# Tuning an antibody against ThiS

The target is the thiamine biosynthesis protein ThiS, from Actinomycetota.

Target sequence: MEVTVNGASRTLPPATTLADLVSSITEMSRGIAVAVNGAVVPRPGWPDTTLRPGDQVEVLTAAQGG

Starting antibody Fv, numbered sequentially along each chain: VH: EVQLVQSGAEVKKPGASVKVSCKASGYTFTDYYIHWVRQAPGQGLEWIGGIAPLNGEAFYRRKFQGRVTMTADTSTSTVYMELSSLRSEDTAVYYCARRKLVSTRGFDYWGQGTLVTVSS VL: DVQVTQSPSSLSASVGDRVTITCRSSQSLSKDNLFIHPSWYLHKPGKAPQLLIYEASNRASGVPDRFSGSGSGTDFTLTISSLQPEDFATYYCQQRYKRTHTFGQGTKVEIK

Computed backbone of the complex, before any changes:
Amino acid sequence: MEVTVNGASRTLPPATTLADLVSSITEMSRGIAVAVNGAVVPRPGWPDTTLRPGDQVEVLTAAQGG
Amino acid sequence: EVQLVQSGAEVKKPGASVKVSCKASGYTFTDYYIHWVRQAPGQGLEWIGGIAPLNGEAFYRRKFQGRVTMTADTSTSTVYMELSSLRSEDTAVYYCARRKLVSTRGFDYWGQGTLVTVSS
Amino acid sequence: DVQVTQSPSSLSASVGDRVTITCRSSQSLSKDNLFIHPSWYLHKPGKAPQLLIYEASNRASGVPDRFSGSGSGTDFTLTISSLQPEDFATYYCQQRYKRTHTFGQGTKVEIK
């Protein structure tokens, strides 16, 4: 299936979760914020959010170092 | 315009440590990882690990876990890689390279390399 | 750790030749092809490596059109459509699996 991640097209396997997608594009384990189709998805929801064809995903760094 | 400038060559004895620096310029330092890759004489490229200067998070290839430490200083836009308990097989050219933090892109800019020689 | 194997290990070619290099990942144990998107690099002695291709098929900025990448699953290729004098070098594929990056052993392209 095709989705957009940070404005770039990406082909994903069927039933890819948001958790799978995030781990595939960043090695960072913290300080990441995610929105799907303009709606923020908190980290606890990432494993239960299955991506659909045409989804617009934004993955942003959210934390200043601490 | 984008540059990664590494510290100079080092000669070390077995058992010592070495600390190599990589100073970045020409881009937003905290938007990119800095990764380290080495090449021993007659060998291919070997990835060591990387660090995100944004939050200091580092990750290492298992074989180097416990011997390598990577740190970043955002005030000087510099990353350091320290390799301890040096052995002769650690003799190599060490490169730093950047990769955009949240992406599947490759290592697009590299430092000039730092020769580290470990000899008894 | 993931193994990445290139073929051939070396080859001899003439200017103008079409060159194909393959890269295979041991990711056959992985159920998640999300991580299997190689990058390709050119490396000459005494110089830093240069990124050619990322995400299997995208040319990096400033890379000539004669370089192309393709493939899917665990098998990927770099093609140089018409070899130029500056293309004699060692080529590496690189793949990421989770947080780990792995380079292939390299393919040396030599003048015939």

All structures and outcomes here are computed rather than measured, with each effect judged by comparing predicted interfaces.

## Mutant 1

Problem: What happens with heavy Tyr33 to Asn, heavy Ser103 to Phe and light Arg96 to Gln?

Solution: The mutant ranks lower than the start. Heavy Asn33 still hydrogen-bonds to target Glu27 but loses tyrosine's contacts with Thr26 and Met28. Light Gln96 gives up arginine's bonds to the target backbone at Ser23 and Ser24. These losses seem to outweigh heavy Phe103's new packing against target Val5, Arg10 and Ile25.

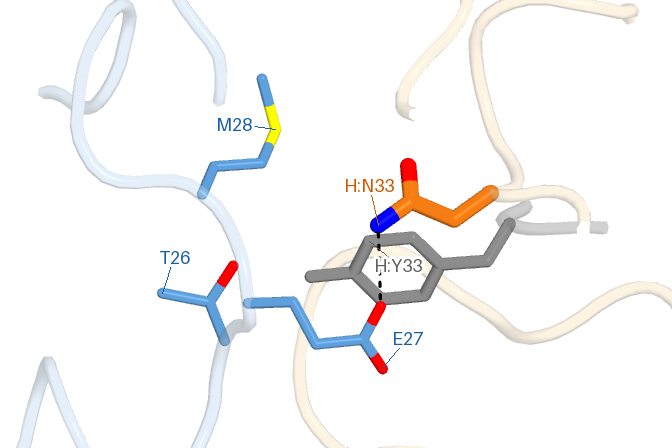
Heavy Tyr33 (gray) to Asn (orange), with target Thr26, Glu27 and Met28 in blue. In every panel, a dashed line is a polar contact in that particular model; some don't hold up in repeat predictions, and the text doesn't count them.

## Mutant 2

Problem: What about heavy Glu57 to Asn, Phe59 to Leu and Val102 to Phe?

Solution: The trio is predicted to diminish binding. Originally, heavy Glu57 holds target Ser29 and Arg30, heavy Phe59 rests against target Glu27, and heavy Val102 meets target Ile25 and Val59. The model cannot place the mutant reliably, so the cause stays open.

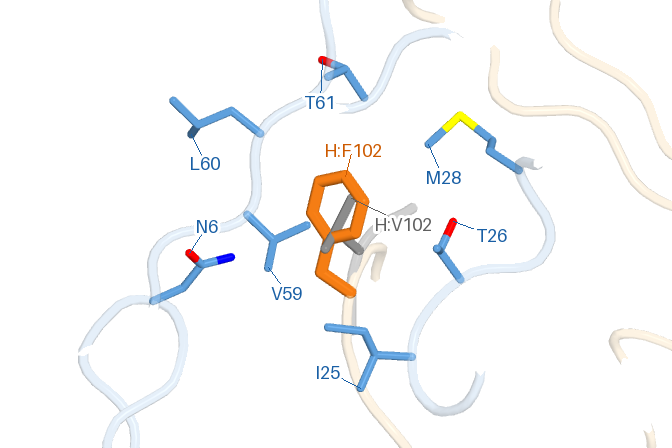
Heavy Val102 to Phe, with target residues including Ile25 and Val59.

## Mutant 3

Problem: How do heavy Leu101 to Phe, Ser103 to Thr and Thr104 to Leu fare?

Solution: The prediction is about level, and the start remains the running best. Heavy positions 101 and 103 lose their backbone hydrogen bonds to target Thr26 and Ile25. New packing may compensate, as heavy Phe101 reaches target Thr61 and heavy Leu104 meets target Arg10.

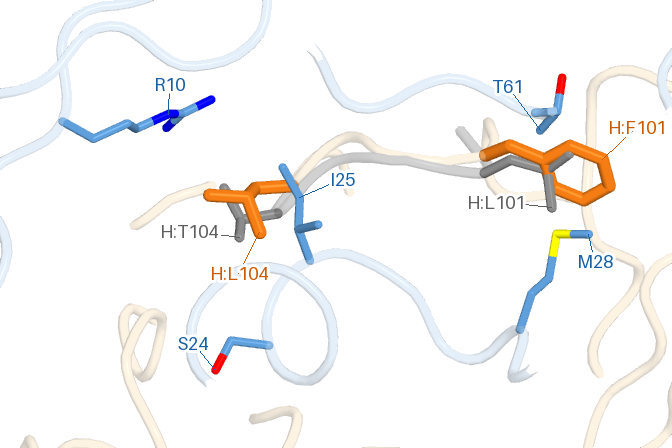
Heavy Leu101 to Phe and Thr104 to Leu, with target Arg10, Ile25, Met28 and Thr61.

## Mutant 4

Problem: What follows from heavy Asp31 to Asn, heavy Tyr33 to Ile and light Asp32 to Lys?

Solution: This mutant comes out ahead in the prediction and becomes the running best. Heavy Ile33 keeps only tyrosine's packing against target Glu27, which gains a hydrogen bond from heavy His35. The light change removes a negative charge near target Asp20, plausibly easing repulsion. Neither heavy Asn31 nor light Lys32 makes a stable contact here.

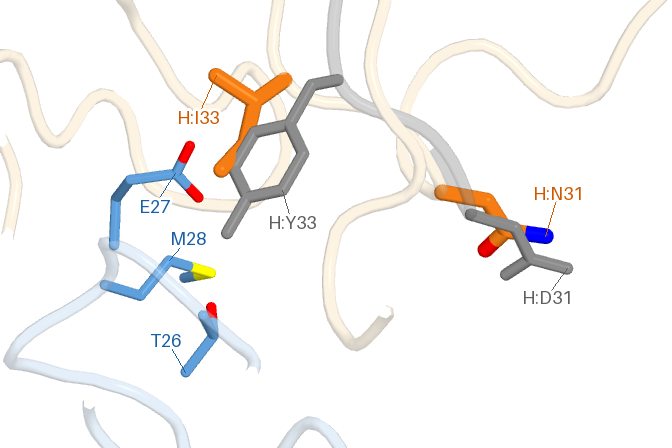
Heavy Tyr33 to Ile and Asp31 to Asn, with target Thr26, Glu27 and Met28.

## Mutant 5

Problem: Where do heavy Gly56 to Asp, heavy Leu101 to Phe and light Leu34 to Phe lead?

Solution: The modelled interaction gets weaker. Light Phe34 keeps leucine's contact with target Pro13 but loses Asp20 and Ser24, perhaps because the ring fits that helix poorly. Heavy Phe101 adds packing against target Ile32, while heavy Asp56, like glycine, only grazes target Arg30.

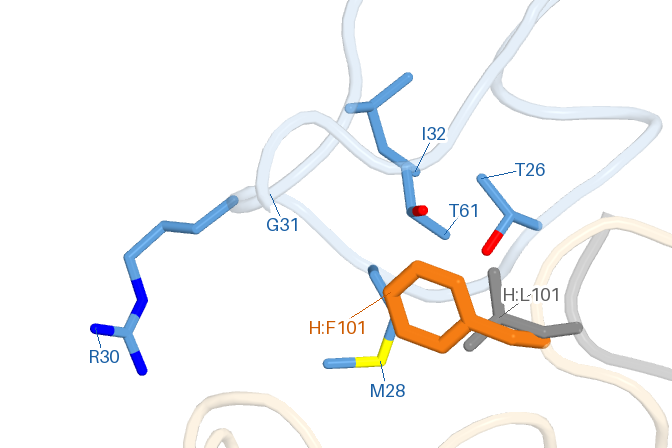
Heavy Leu101 to Phe, with target Thr26, Met28, Ile32 and Thr61.

## Mutant 6

Problem: What do heavy Ile33 to Arg, heavy Ser103 to Trp and light Arg99 to Gly do?

Solution: The antibody is far less likely to bind, by the model. Heavy Ile33 and light Arg99 both touch target Glu27 in the running best, and heavy Ser103 bonds to target Ile25. No dependable structure emerges to show what replaces those contacts.

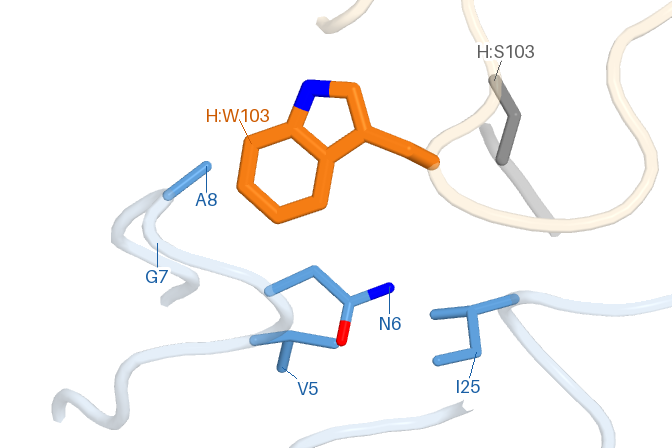
Heavy Ser103 to Trp, with target Val5 through Ala8 and Ile25.

## Mutant 7

Problem: How about heavy Leu54 to Gln and Ser103 to Tyr?

Solution: The pair ranks much lower. Heavy Gln54 merely brushes target Thr61, where leucine packs. Heavy Tyr103 trades a backbone bond with target Ile25 for packing against Asn6, and heavy Val102 also leaves that isoleucine, suggesting that the loop shifts.

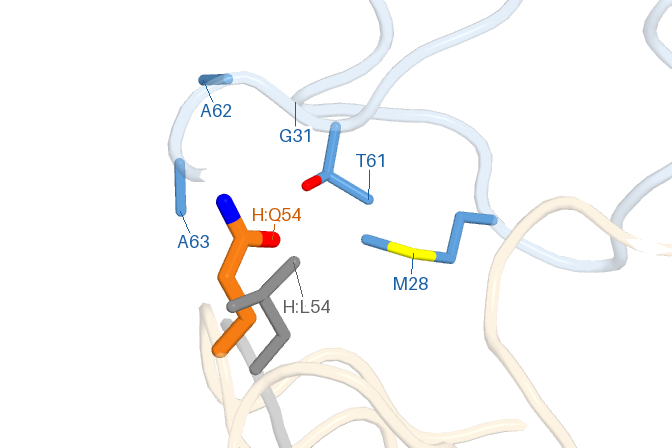
Heavy Leu54 to Gln, with target Met28, Gly31 and Thr61 through Ala63.

## Mutant 8

Problem: What comes of heavy Ser103 to Asp and Thr104 to Asn?

Solution: Predicted binding diminishes sharply. Heavy Asp103 forms a salt bridge with target Arg10, but heavy positions 102 and 103 both lose hold of target Ile25. Heavy position 104 stays marginal. An exposed charge pair may be poor payment for disturbing the loop.

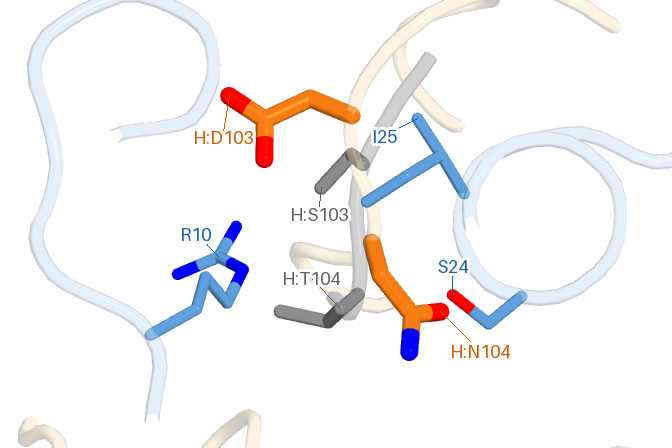
Heavy Thr104 to Asn and Ser103 to Asp, with target Arg10, Ser24 and Ile25.

## Mutant 9

Problem: What is the effect of heavy Leu101 to Ala and light Arg99 to Lys?

Solution: Together they are predicted to boost binding, and both carry forward. Heavy Ala101 keeps the backbone bond to target Thr26 but sheds packing against Met28 and Thr61. Heavy Ile33 and Leu54 now meet that methionine, so trimming may let neighbors close in. Light Lys99 still lies against target Glu27, exchanging a bond to its backbone for one to Ser29.

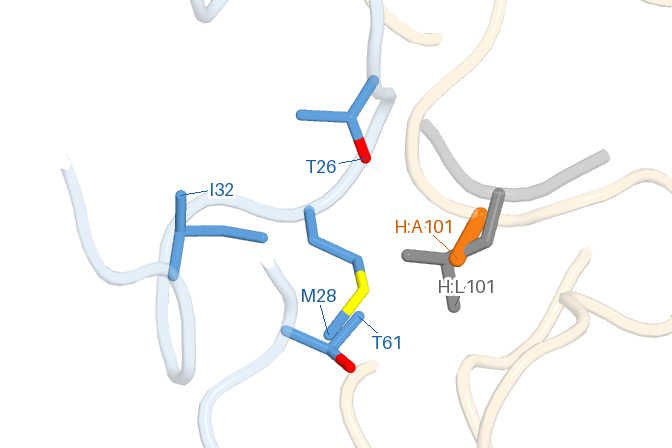
Heavy Leu101 to Ala, with target Thr26, Met28, Ile32 and Thr61.

## Mutant 10

Problem: How do heavy Thr30 to Trp, heavy His35 to Arg and light Lys99 to Arg compare?

Solution: They come out far behind in the prediction. Heavy Arg35 turns a hydrogen bond with target Glu27 into a salt bridge, light Arg99 resumes its earlier contacts, and heavy position 30 remains unengaged. Light Leu34 loses a backbone bond to target Ser24, but the contacts hardly explain so large a drop.

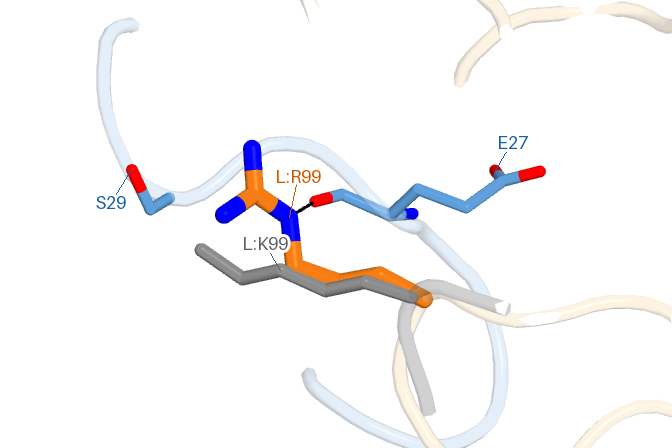
Light Lys99 to Arg, with target Glu27 and Ser29.

## Mutant 11

Problem: What happens with heavy Ala52 to Gly and Lys100 to Asp?

Solution: The modelled interaction gets stronger, making this the running best. The effect looks indirect, since heavy Gly52 mostly gives up alanine's contact with target Met28 and heavy position 100 has no stable partner before or after. Elsewhere, heavy Asn31 bonds to target Thr61, heavy Leu54 loses packing, and heavy Val102 exchanges target Ile25 for Leu60 and a backbone bond to Asn6.

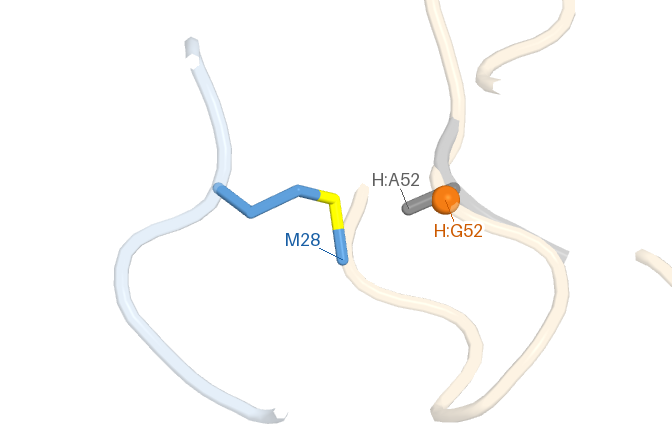
Heavy Ala52 to Gly, with target Met28.

## Mutant 12

Problem: What about heavy Glu57 to Ser, light Lys31 to Ala and light Lys32 to Arg?

Solution: This version is less likely to bind, by the model. Heavy Ser57 seems too short to keep glutamate's hydrogen bonds to target Ser29 and Arg30. Light Lys32 forms a salt bridge with target Asp20 in the running best, which arginine loses despite its matching charge. Light Ala31 drops only glancing contacts.

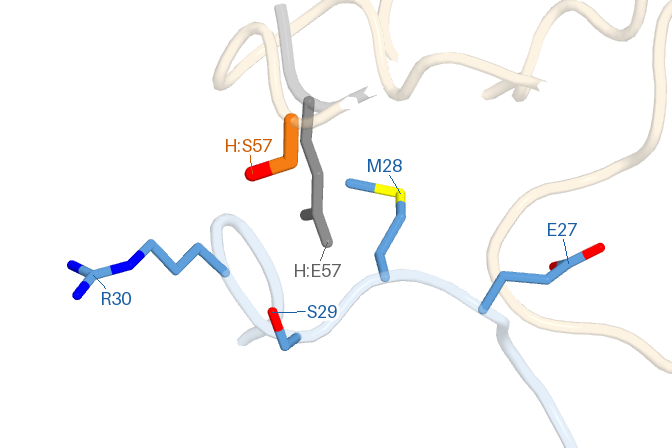
Heavy Glu57 to Ser, with target Glu27 through Arg30.

## Mutant 13

Problem: Where do heavy Glu57 to Tyr and light Arg96 to Ile land?

Solution: They rank far below the running best. Heavy Tyr57 loses the bonds to target Ser29 and Arg30, and light Ile96 loses those to target Ser23 and Ser24. Heavy Ile33 and His35 also release target Glu27, as though removing two polar anchors unseats the loop between them.

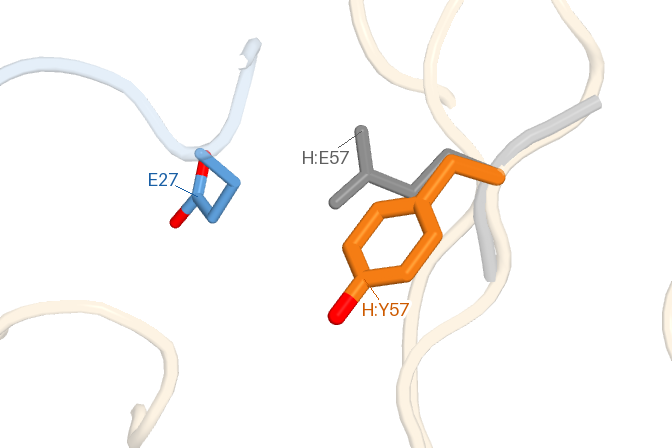
Heavy Glu57 to Tyr near target Glu27, with the old binder laid onto the new pose.

## Mutant 14

Problem: What do heavy Gly52 to Phe, Asn55 to Trp and Thr104 to Leu bring?

Solution: The modelled interaction gets much weaker. All three add packing, at target Met28, Gly31 and Ile25 respectively, among others. However, heavy Trp55 lacks asparagine's bond to the target Arg30 backbone, and heavy Glu57 loses target Ser29. The rings may be crowding out these polar contacts.

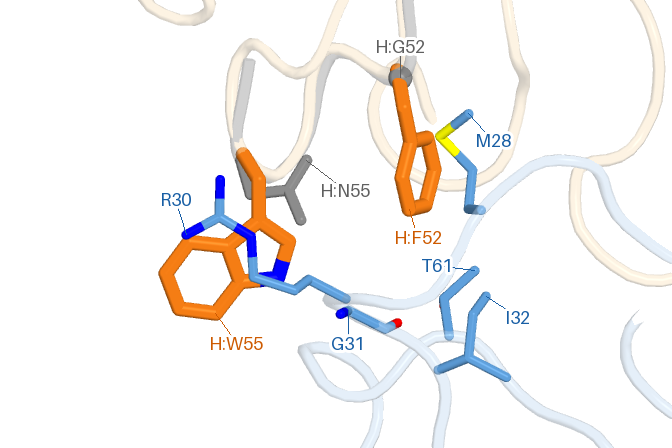
Heavy Asn55 to Trp and Gly52 to Phe, with target Met28, Arg30, Gly31, Ile32 and Thr61.

## Mutant 15

Problem: How do heavy Asn31 to Ile, heavy Glu57 to Phe and light Arg96 to Leu fare?

Solution: They are predicted to diminish binding greatly. These nonpolar side chains cannot make the old hydrogen bonds to target Thr61, Ser29, Arg30, Ser23 and Ser24. Light Leu96 still rests against target Glu27, but packing alone appears insufficient.

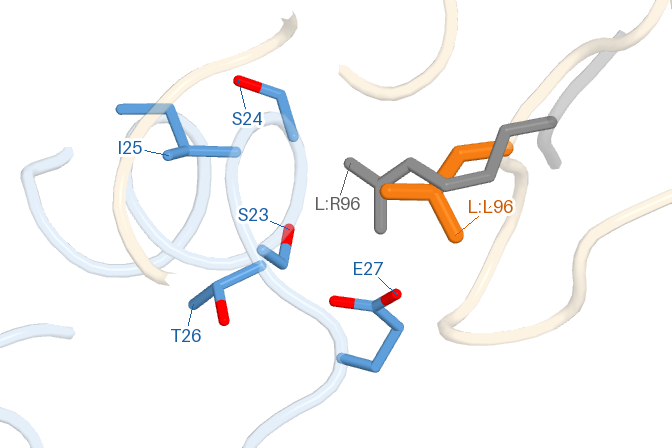
Light Arg96 to Leu, with target Ser23 through Glu27.

## Mutant 16

Problem: What follows from heavy Phe59 to Lys and Arg99 to Val?

Solution: The pair falls far behind in the prediction. Target Glu27 loses both the ring of heavy Phe59 and its salt bridge with heavy Arg99, whose bond to the target Ile25 backbone also goes. Heavy Lys59 finds no lasting partner, suggesting that positive charge must be precisely placed.

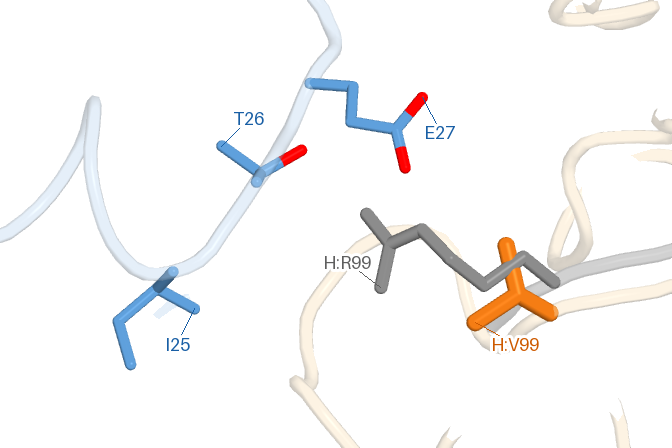
Heavy Arg99 to Val, with target Ile25, Thr26 and Glu27.

## Mutant 17

Problem: What comes of heavy Ile33 to Asn, heavy Ala101 to Leu and light Lys31 to Leu?

Solution: By the model, binding becomes much less likely. Heavy Asn33 swaps packing against target Glu27 and Met28 for a hydrogen bond to the glutamate. Heavy Leu101 regains target Met28 and Thr61, perhaps displacing heavy Asn31, which loses its bond to that threonine. Light Leu31 gives up only faint contacts.

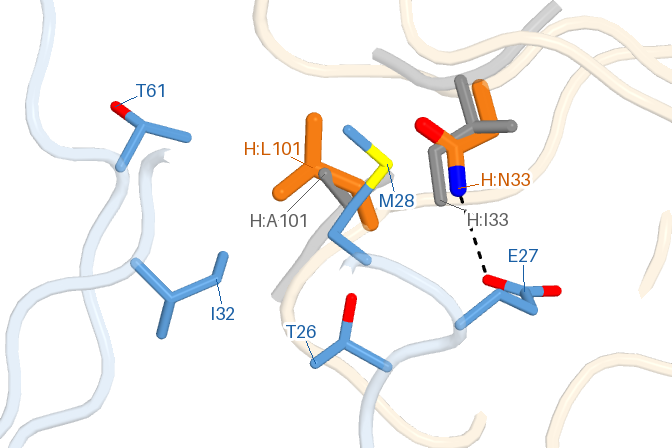
Heavy Ala101 to Leu and Ile33 to Asn, with target Thr26, Glu27, Met28 and Thr61.

## What ThiS wants from a binder

Mutant 11 is the overall best, ranking far higher than the start in the prediction. Its heavy chain carries Asp31 to Asn, Tyr33 to Ile, Ala52 to Gly, Lys100 to Asp and Leu101 to Ala. Its light chain carries Asp32 to Lys and Arg99 to Lys.

Final sequence: VH: EVQLVQSGAEVKKPGASVKVSCKASGYTFTNYIIHWVRQAPGQGLEWIGGIGPLNGEAFYRRKFQGRVTMTADTSTSTVYMELSSLRSEDTAVYYCARRDAVSTRGFDYWGQGTLVTVSS VL: DVQVTQSPSSLSASVGDRVTITCRSSQSLSKKNLFIHPSWYLHKPGKAPQLLIYEASNRASGVPDRFSGSGSGTDFTLTISSLQPEDFATYYCQQRYKKTHTFGQGTKVEIK

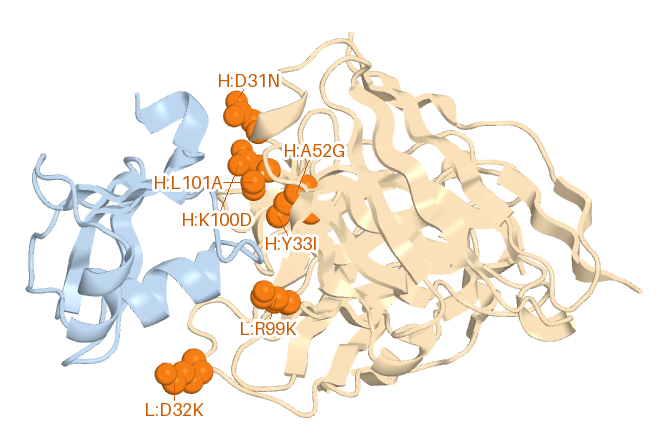
The final complex, with the target pale blue, the binder pale orange and side chains that differ from the start as orange spheres.

Every mutant combines changes, so single-position preferences are inferences. The predictions favor surrounding target Glu27 with a salt bridge from heavy Arg99, hydrogen bonds from heavy His35 and light His101, and nonpolar packing from heavy Ile33 and Phe59. On either side they favor polar anchors: light Arg96 for the target backbone at Ser23 and Ser24, and heavy Glu57 and Asn55 for target Ser29 and Arg30.

Along the target helix, the favored design puts light Lys32 opposite target Asp20, with hydrophobic light Leu34 and Phe35 alongside. Heavy Val102 covers target Val59 and Leu60, while heavy positions 52, 101 and 103 stay small.

The predictions disfavor shortening the polar anchors or making them hydrophobic, placing a large ring or an acid at heavy position 103, and adding bulk at heavy positions 52 and 55 at the expense of nearby hydrogen bonds.